Nanobody design against a Rickettsia AsnC/Lrp ligand binding domain-containing protein

Target sequence, possibly a single domain of the protein: MKKKENEQIYKTAFQGLSYIVIRFKKIDFDIILPFIKKFINLDKSCVHIYTDSFLVNIAIMIPELREKVIPFLKKTKSPYLKEIQALNH

Starting nanobody: QVQLQESGGGLVQAGGSLRLSCAASGSISGIFLMGWYRQAPGKQREFVAISLGDTKQYAGSVKGRFTISRDNAKNTVYLQMNSLEPEDTAVYYCNVMKDATRYWGQGTQVTVSA

Predicted complex (target, then binder):
Amino acid sequence: MKKKENEQIYKTAFQGLSYIVIRFKKIDFDIILPFIKKFINLDKSCVHIYTDSFLVNIAIMIPELREKVIPFLKKTKSPYLKEIQALNH
Amino acid sequence: QVQLQESGGGLVQAGGSLRLSCAASGSISGIFLMGWYRQAPGKQREFVAISLGDTKQYAGSVKGRFTISRDNAKNTVYLQMNSLEPEDTAVYYCNVMKDATRYWGQGTQVTVSA
């Protein structure tokens, strides 16, 4: 399986999870946490970016999870960290 | 892959209103983050408002005065700016996040005179 096909699989998975978060405004953060930790530690290119985008969507859609997400956005050096910190909570 | 076109900027007196539009085109499908940022002279670009799904979030400095709205059929986001103040003077940028990538427009100037 080529590098491009692996990247598409990760992209599709995180897109699907993001749609669930956006549609239902819910996710079991404790269940997804091992996957977040695994993918944050992979190659910094594509997988890191998709993991960051998913975490940003959680922080926007589910305010009660925002504080749990922020440490991971710091680890990814997310370009959205300031926006998420600036939200009124 | 995504092109953004802002419009609606201009010169307005304090207390006035403007409505900004941003149309997204190109490889766009599904639900994606759209928002407005601004950059005043000599300052860093700052968050103004974002829309994702049916959720809207605002910077504290514009709450109650600015309203983001979205037409998903047209992939267009709007920023209604009321009760404008000289401090709102800035270049306003549209932003889209799709497929973990940020896209920026070229910006539209908003100038609020005293």
């Amino acid at each position: 399986m080529k590098k491009k096909e692996n990247e598409q699989i990760y992209k599709t998975a995180f897109q699907g999870l993001s749609y669930i978060v956006i549609r239902f405004k819910k996710i079991d953060f404790d269940i997804i946490l091992p996957f977040i930790k695994k993918f944050i530690n992979l190659d910094k290119s594509c997988v890191h970016i998709y993991t960051d985008s998913f975490l940003v969507n959680i922080a926007i859609m589910i305010p009660e999870l925002r504080e749990k997400v922020i440490p991971f956005l710091k680890k990814t050096k997310s370009p959205y960290l300031k926006e998420i910190q600036a939200l009124n909570h | 892959q995504v092109q953004l076109q802002e419009s609606g900027g201009g010169l307005v007196q304090a207390g006035g209103s403007l409505r900004l539009s941003c149309a997204a085109s190109g490889s766009i499908s599904g639900i994606f983050l759209m928002g407005w940022y601004r950059q005043a002279p000599g300052k860093q670009r700052e968050f103004v408002a974002i829309s994702l799904g049916d959720t809207k979030q605002y910077a504290g400095s514009v709450k109650g005065r600015f309203t983001i709205s979205r037409d998903n059929a047209k992939n267009t986001v709007y920023l209604q700016m009321n009760s404008l103040e000289p401090e709102d003077t800035a270049v306003y940028y549209c932003n889209v996040m799709k497929d973990a990538t940020r896209y920026w427009g070229q910006g539209t100037q908003v100038t609020v005179s005293a």

The site was largely helical. Nanobody CDR2 covered target Ile22, Ile60 and Met61, with CDR1 alongside. CDR3 reached target Tyr50, Ser53 and Tyr80, and the framework met target Lys82, Glu83 and Leu87. Numbering is sequential along each chain, with no antibody scheme, and every swap is in the nanobody.

All structures and binding effects here, however plausible, were computed rather than measured. Each step was compared with the baseline, the best design up to that point.

Step 1. Leu52Arg replaced a CDR2 leucine nestled among target Ile22, Asn57, Ile60 and Met61. The modelled interaction got weaker. The variant could not be placed reliably, probably because this mostly nonpolar patch offered little to compensate a buried charge.

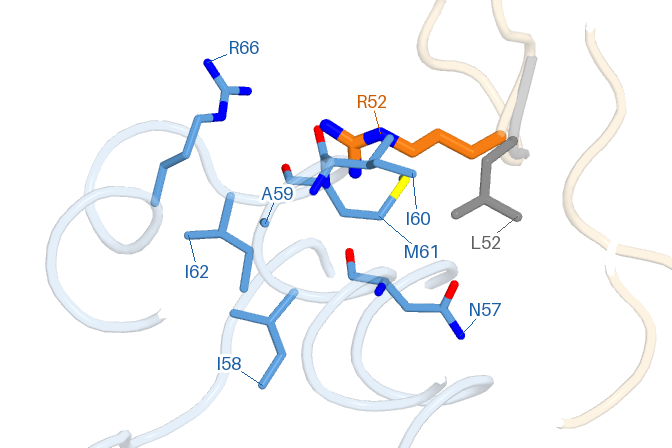
Leu52Arg overlaid on the earlier pose near target Asn57, Ile60 and Met61, with the old side chain gray, the new one orange and target residues blue. The close-ups each come from a single predicted structure, whose polar contacts are dashed; some don't hold up in repeat predictions, and the text doesn't count them.

Step 2. Asp54Trp and Gln57Trp changed CDR2 residues that formed a salt bridge with target Lys25 and lay against target Leu87, respectively. The pair gave a poorer predicted binder. Its position was uncertain. Tryptophan cannot make that salt bridge, and either large ring may have been hard to fit.

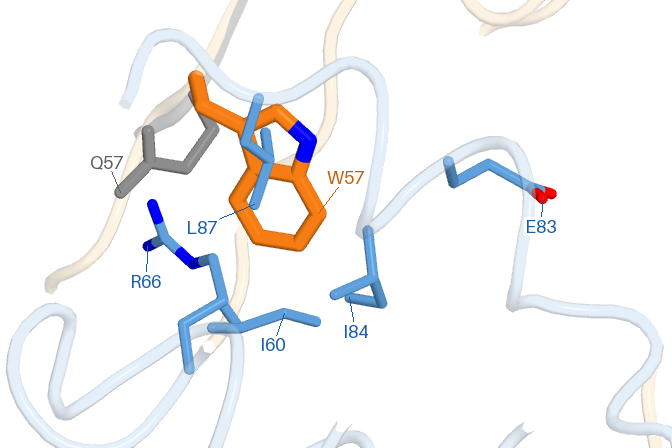
Gln57Trp overlaid on the earlier pose near target Ile60, Arg66 and Leu87.

Step 3. Thr55Ser, Met97Leu and Asp99Met came together. Thr55 had touched target Met61, Met97 had rested on target Ser53 and Tyr80, and Asp99 had made a salt bridge to target Lys11 and a hydrogen bond to target Gln15. The variant was expected to be a weaker binder. No dependable pose emerged. Losing the aspartate's polar bonds may have mattered, but no swap was isolated.

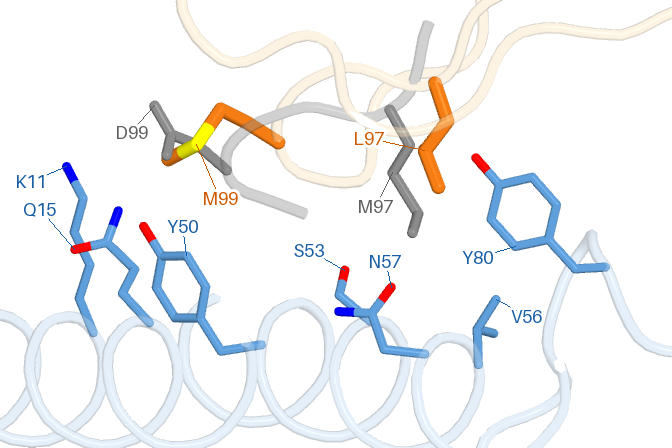
Asp99Met and Met97Leu near target Lys11, Gln15, Ser53 and Tyr80.

Step 4. Ser29Lys, Ile31Pro and Thr55Ile were combined. Ser29 had no lasting contact, Ile31 lay against target Tyr19 and Ile22, and Thr55 met target Met61. The modelled interaction weakened. The complex was too uncertain to show contacts, though proline's constrained backbone could have distorted CDR1.

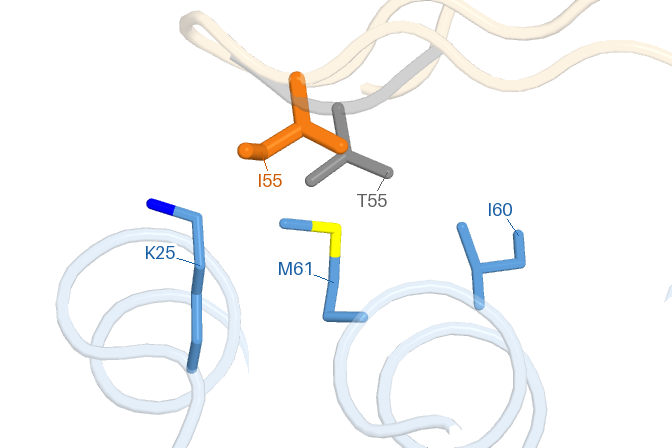
Thr55Ile near target Lys25, Ile60 and Met61.

Step 5. Ile31Leu and Met97Ile altered the residues facing target Tyr19 and Ile22, and target Ser53 and Tyr80, respectively. The result was a poorer predicted binder, with no settled pose. Both swaps preserved nonpolar character, so shape may have been the issue, for example the branched isoleucine replacing a long, flexible methionine.

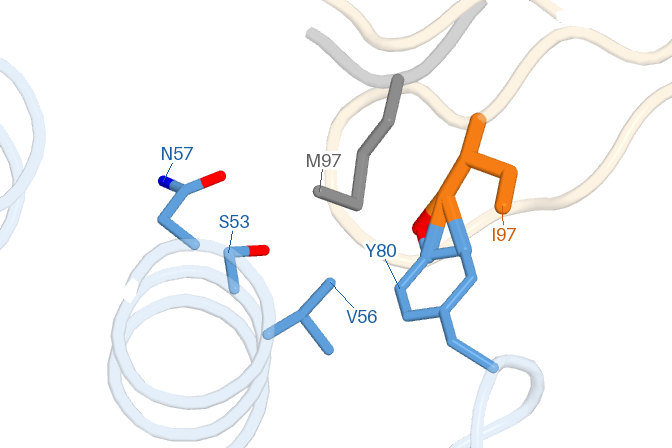
Met97Ile near target Ser53, Asn57 and Tyr80.

Step 6. Ser29Asp, Ile50Val and Gln57Glu changed a serine with no regular partner, an isoleucine against target Ile60 and a glutamine against target Leu87. This design was expected to bind more weakly. Its placement was unreliable. The shorter valine may have covered target Ile60 less well, although either new negative charge could also have contributed.

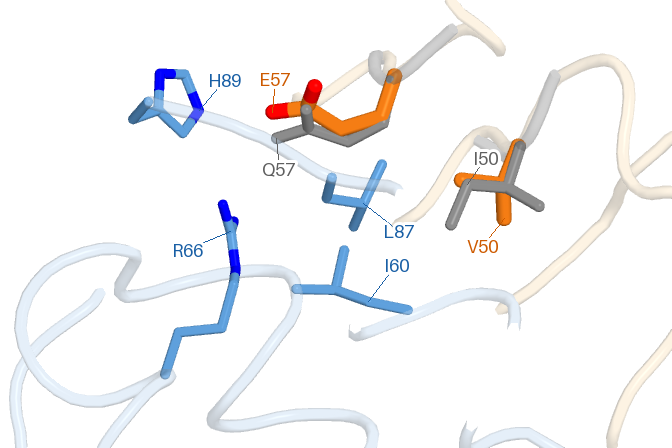
Gln57Glu and Ile50Val near target Ile60, Arg66 and Leu87.

Step 7. Ile31Asp put a small acid in place of the CDR1 residue lying against target Tyr19 and Ile22. The modelled interaction got stronger, and this became the baseline. Asp31 only grazed target Ile22, so the contacts did not explain the gain. A small polar side chain may simply have suited this edge of the site.

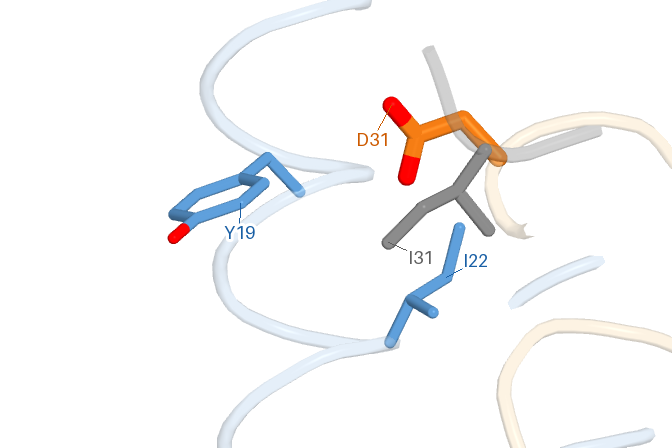
Ile31Asp near target Tyr19 and Ile22.

Step 8. Asp54Asn, Thr55Val and Arg102Gln were made together. Asp54 had paired with target Lys25, and Thr55 had touched target Met61. Arg102 had lain against target Pro79 and Tyr80, hydrogen bonding to the former's backbone and to the tyrosine, while forming a salt bridge with target Glu83. The variant was a far poorer predicted binder. It had no trustworthy pose, plausibly because the neutral amides could not replace the salt bridges.

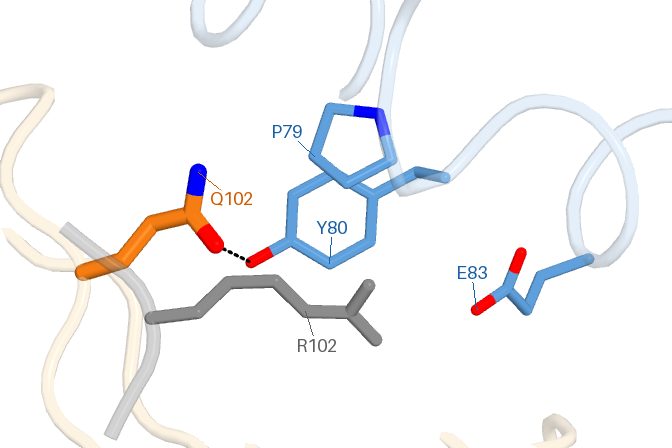
Arg102Gln near target Pro79, Tyr80 and Glu83.

Step 9. Thr55Val was tried alone, at the residue touching target Met61. The modelled interaction was essentially unchanged, and the baseline kept threonine. The similarly shaped valine held the same contact, suggesting that the hydroxyl was dispensable and that the loss in step 8 involved Asp54Asn, Arg102Gln or both.

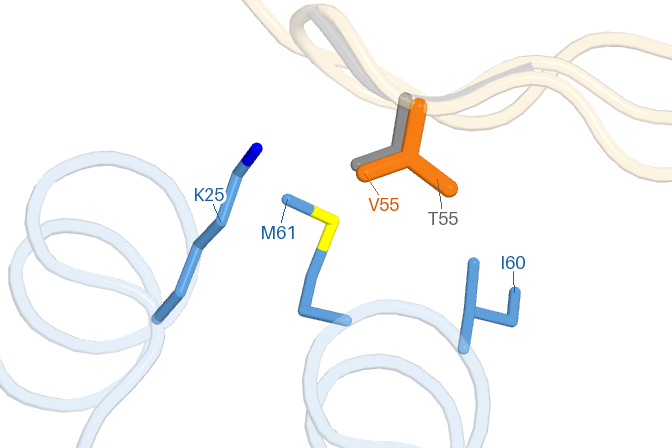
Thr55Val near target Lys25, Ile60 and Met61.

Step 10. Met97Arg and Thr101Gln changed two CDR3 residues. Met97 had rested on target Ser53 and Tyr80, while Thr101 had no consistent contact. The design was expected to be a much stronger binder, and both swaps entered the baseline. Arg97 kept the methionine's contacts and added hydrogen bonds to target Asn57 and the backbone of target Ser53. Gln101 just brushed target Ile49. Arginine's long stem and polar tip made it the likelier contributor, though the swaps were not separated.

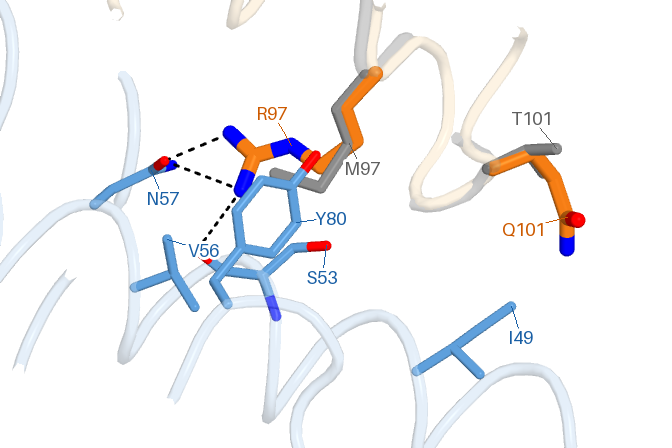
Met97Arg and Thr101Gln near target Ile49, Ser53, Asn57 and Tyr80.

Step 11. Leu33Met, Gly53Trp and Asp99Gln touched all three CDRs. Leu33 had lain against target Ile60 and Tyr80. Gly53 had skimmed target Ile22, and Asp99 by now only skimmed target Gln15 and Tyr50. The modelled interaction got much weaker. Trp53 settled against target Ile22, but Met33 scarcely reached target Ile60, and Gln99 only grazed target Gln15 and Ser53. Nanobody Leu52, Arg97 and Arg102 also lost packing against target Asn57, Ser53 and Pro79, respectively. The added bulk may have shifted the whole interface.

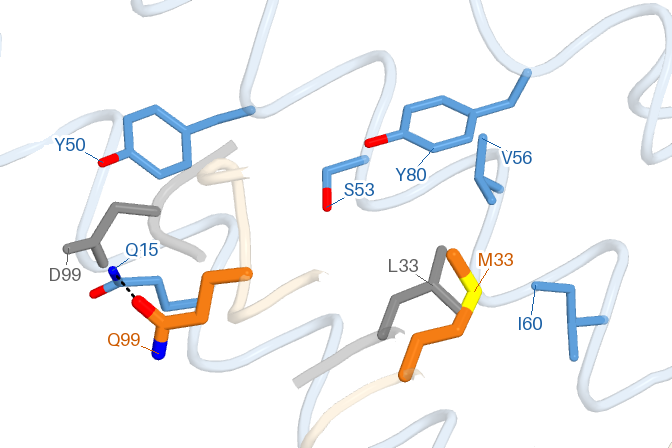
Leu33Met and Asp99Gln near target Gln15, Ser53, Ile60 and Tyr80.

Step 12. Asp54Ile, Arg97Asp and Arg102Leu replaced the partner of target Lys25, the arginine bonded to target Ser53 and Asn57, and the arginine bonded to target Pro79, Tyr80 and Glu83. A far poorer predicted binder resulted. No reliable complex was found, probably because so much polar bonding was removed at once.

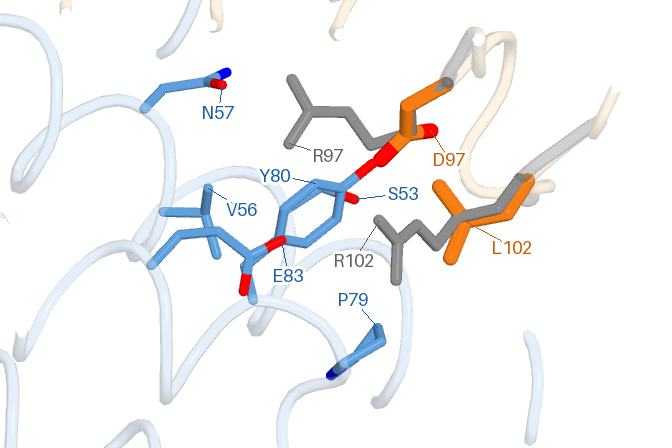
Arg97Asp and Arg102Leu overlaid on the earlier pose near target Ser53, Asn57, Tyr80 and Glu83.

Step 13. Ala100Gly removed a CDR3 methyl group at the position contacting target Ile49 and Tyr50. Predicted binding stayed about level, and alanine was retained. Gly100 made only glancing contact with target Ile49 and Ser53, so the methyl's packing apparently contributed little.

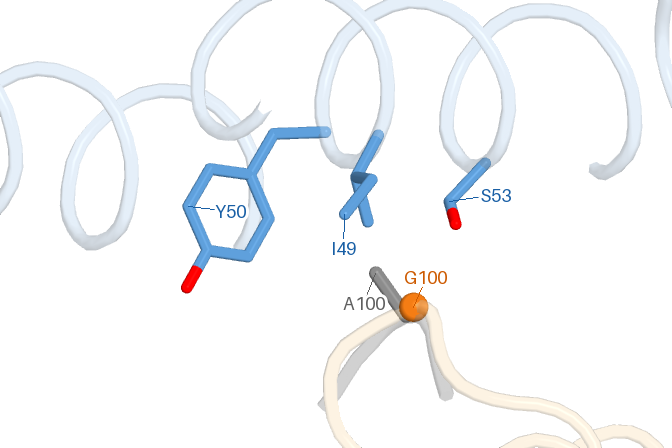
Ala100Gly near target Ile49, Tyr50 and Ser53.

Step 14. Arg97Glu reversed the charge of the residue that lay against target Ser53 and Tyr80 and hydrogen bonded to target Asn57 and the Ser53 backbone. The modelled interaction became weaker. Glu97 still touched target Tyr80 and bonded to target Ser53, but the Asn57 bond was gone. With Thr101Gln still present, this suggested that arginine's reach and hydrogen bond donors mattered in their own right.

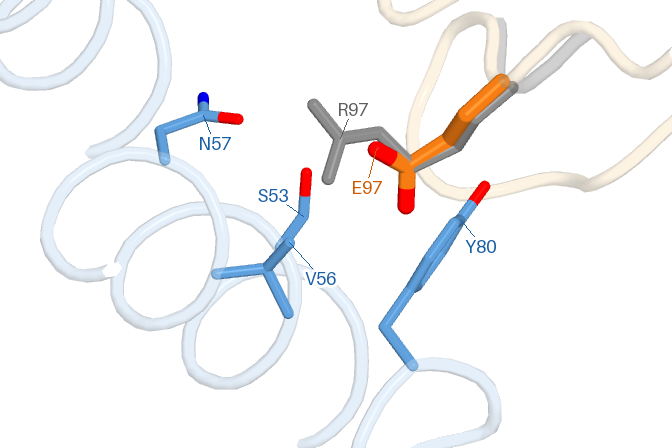
Arg97Glu near target Ser53, Asn57 and Tyr80.

Step 15. Leu33Tyr, Asp54Trp and Gln57Trp put aromatic rings where the old residues had met target Ile60 and Tyr80, Lys25, and Leu87, respectively. The variant was expected to be a much weaker binder. As with the same tryptophans in step 2, its position was uncertain. Crowding and the missing salt bridge were plausible causes.

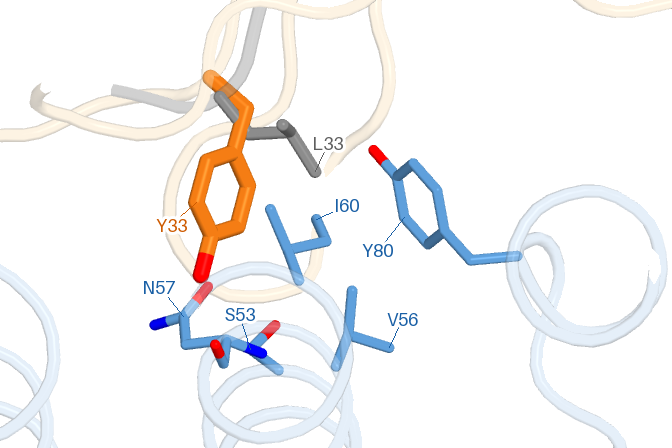
Leu33Tyr overlaid on the earlier pose near target Asn57, Ile60 and Tyr80.

Step 16. Gly30Ser, Asp31Ser and Gln57Arg were combined. Gly30 had no stable contact, Asp31 in this baseline rested on target Ile22, and Gln57 lay against target Leu87. This was a better predicted binder, and all three swaps were carried forward. Both serines lightly touched target Ile22. Arg57 kept the Leu87 contact and added a hydrogen bond to the backbone of target Ile60. That bond may have outweighed the nearby positive charge of target Arg66, but the serines could also have been responsible.

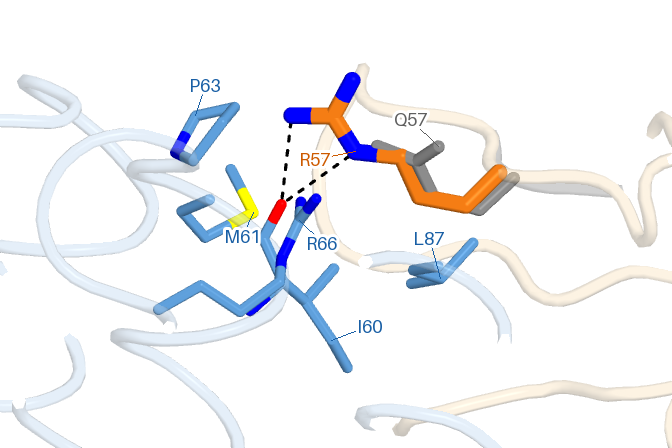
Gln57Arg near target Ile60, Arg66 and Leu87.

Step 17. Leu33Phe, Leu52Pro and Arg102Lys came together. Leu33 had contacted target Ile60 and Tyr80, Leu52 had sat among target Ile22, Asn57, Ile60 and Met61, and Arg102 had bonded to target Pro79, Tyr80 and Glu83. The modelled interaction weakened sharply. Phe33 lay against target Ile22 and Ile60, Pro52 kept only target Met61, and Lys102 touched target Tyr80 without the arginine's polar bonds. Nanobody Asp99 gained contact with target Tyr50, but the salt bridge to target Lys25 disappeared, as did packing of Arg97 against target Ser53 and Ala100 against target Ile49. The spread of losses suggested a disturbed fit that no single swap could be blamed for.

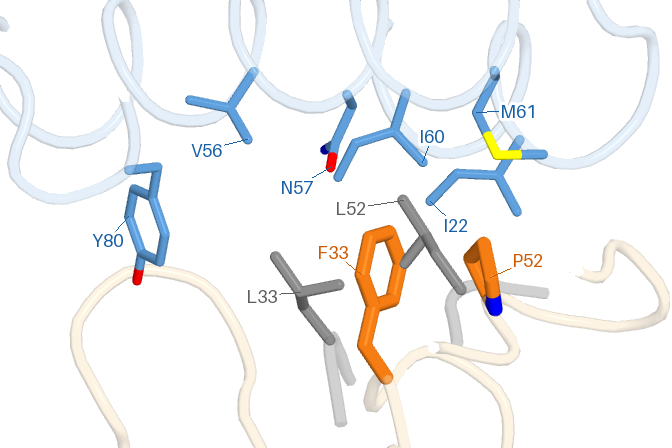
Leu52Pro and Leu33Phe near target Ile22, Ile60, Met61 and Tyr80.

Step 18. Arg97Ser shortened the residue that lay against target Ser53 and Tyr80 and hydrogen bonded to target Asn57. The variant was expected to be a weaker binder, and the arginine stayed. Ser97 bonded to target Tyr80 but lost the packing and the Asn57 bond, probably for lack of length.

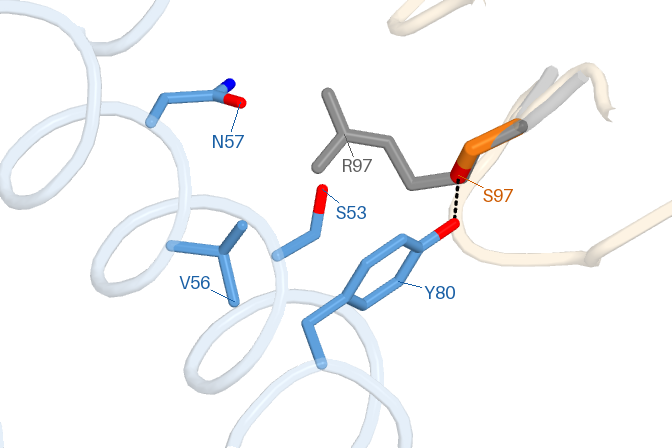
Arg97Ser near target Ser53, Asn57 and Tyr80.

The best design overall came from step 16. It carried Gly30Ser, Ile31Ser, Gln57Arg, Met97Arg and Thr101Gln relative to the start, and was a far better predicted binder with a confidently modelled interface.

Final nanobody: QVQLQESGGGLVQAGGSLRLSCAASGSISSSFLMGWYRQAPGKQREFVAISLGDTKRYAGSVKGRFTISRDNAKNTVYLQMNSLEPEDTAVYYCNVRKDAQRYWGQGTQVTVSA

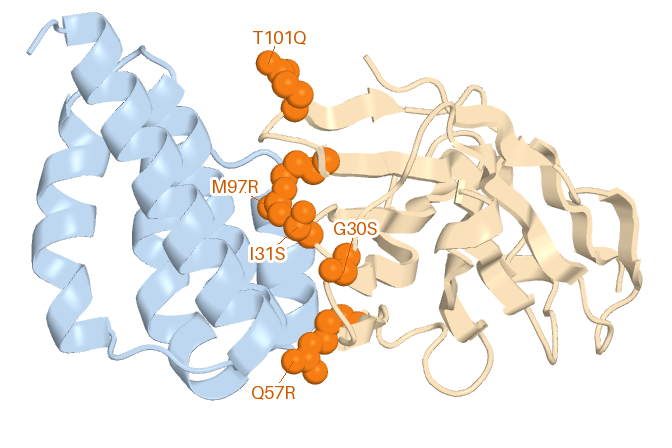
The whole final complex, with the target pale blue, the nanobody pale orange and side chains that differ from the start as orange spheres.

For this target, the predictions favor a nonpolar center surrounded by polar bonds. Nanobody Leu33, Ile50 and Leu52 covered target Ile60, with Leu52 also reaching target Ile22 and Met61. At nanobody position 97 they favor arginine, long enough to lie against target Tyr80 and bond to target Asn57. They also support keeping Arg102 for target Pro79, Tyr80 and Glu83, and Asp54 for target Lys25, although neither was changed alone. Framework Tyr37, Gln44 and Phe47 met target Lys82, Glu83 and Leu87 and were never varied.

At the nanobody's margins, the predictions favor a small polar residue at 31 and, more tentatively, arginine at 57 to reach the backbone of target Ile60. Valine at 55 and glycine at 100 made little difference. They disfavor arginine at 52 and glutamate or serine at 97. Proline in CDR1 or CDR2 and large aromatic rings at 33, 53, 54 or 57 also appeared only in poorer predicted binders, but always alongside other swaps, so the case for avoiding them is less certain.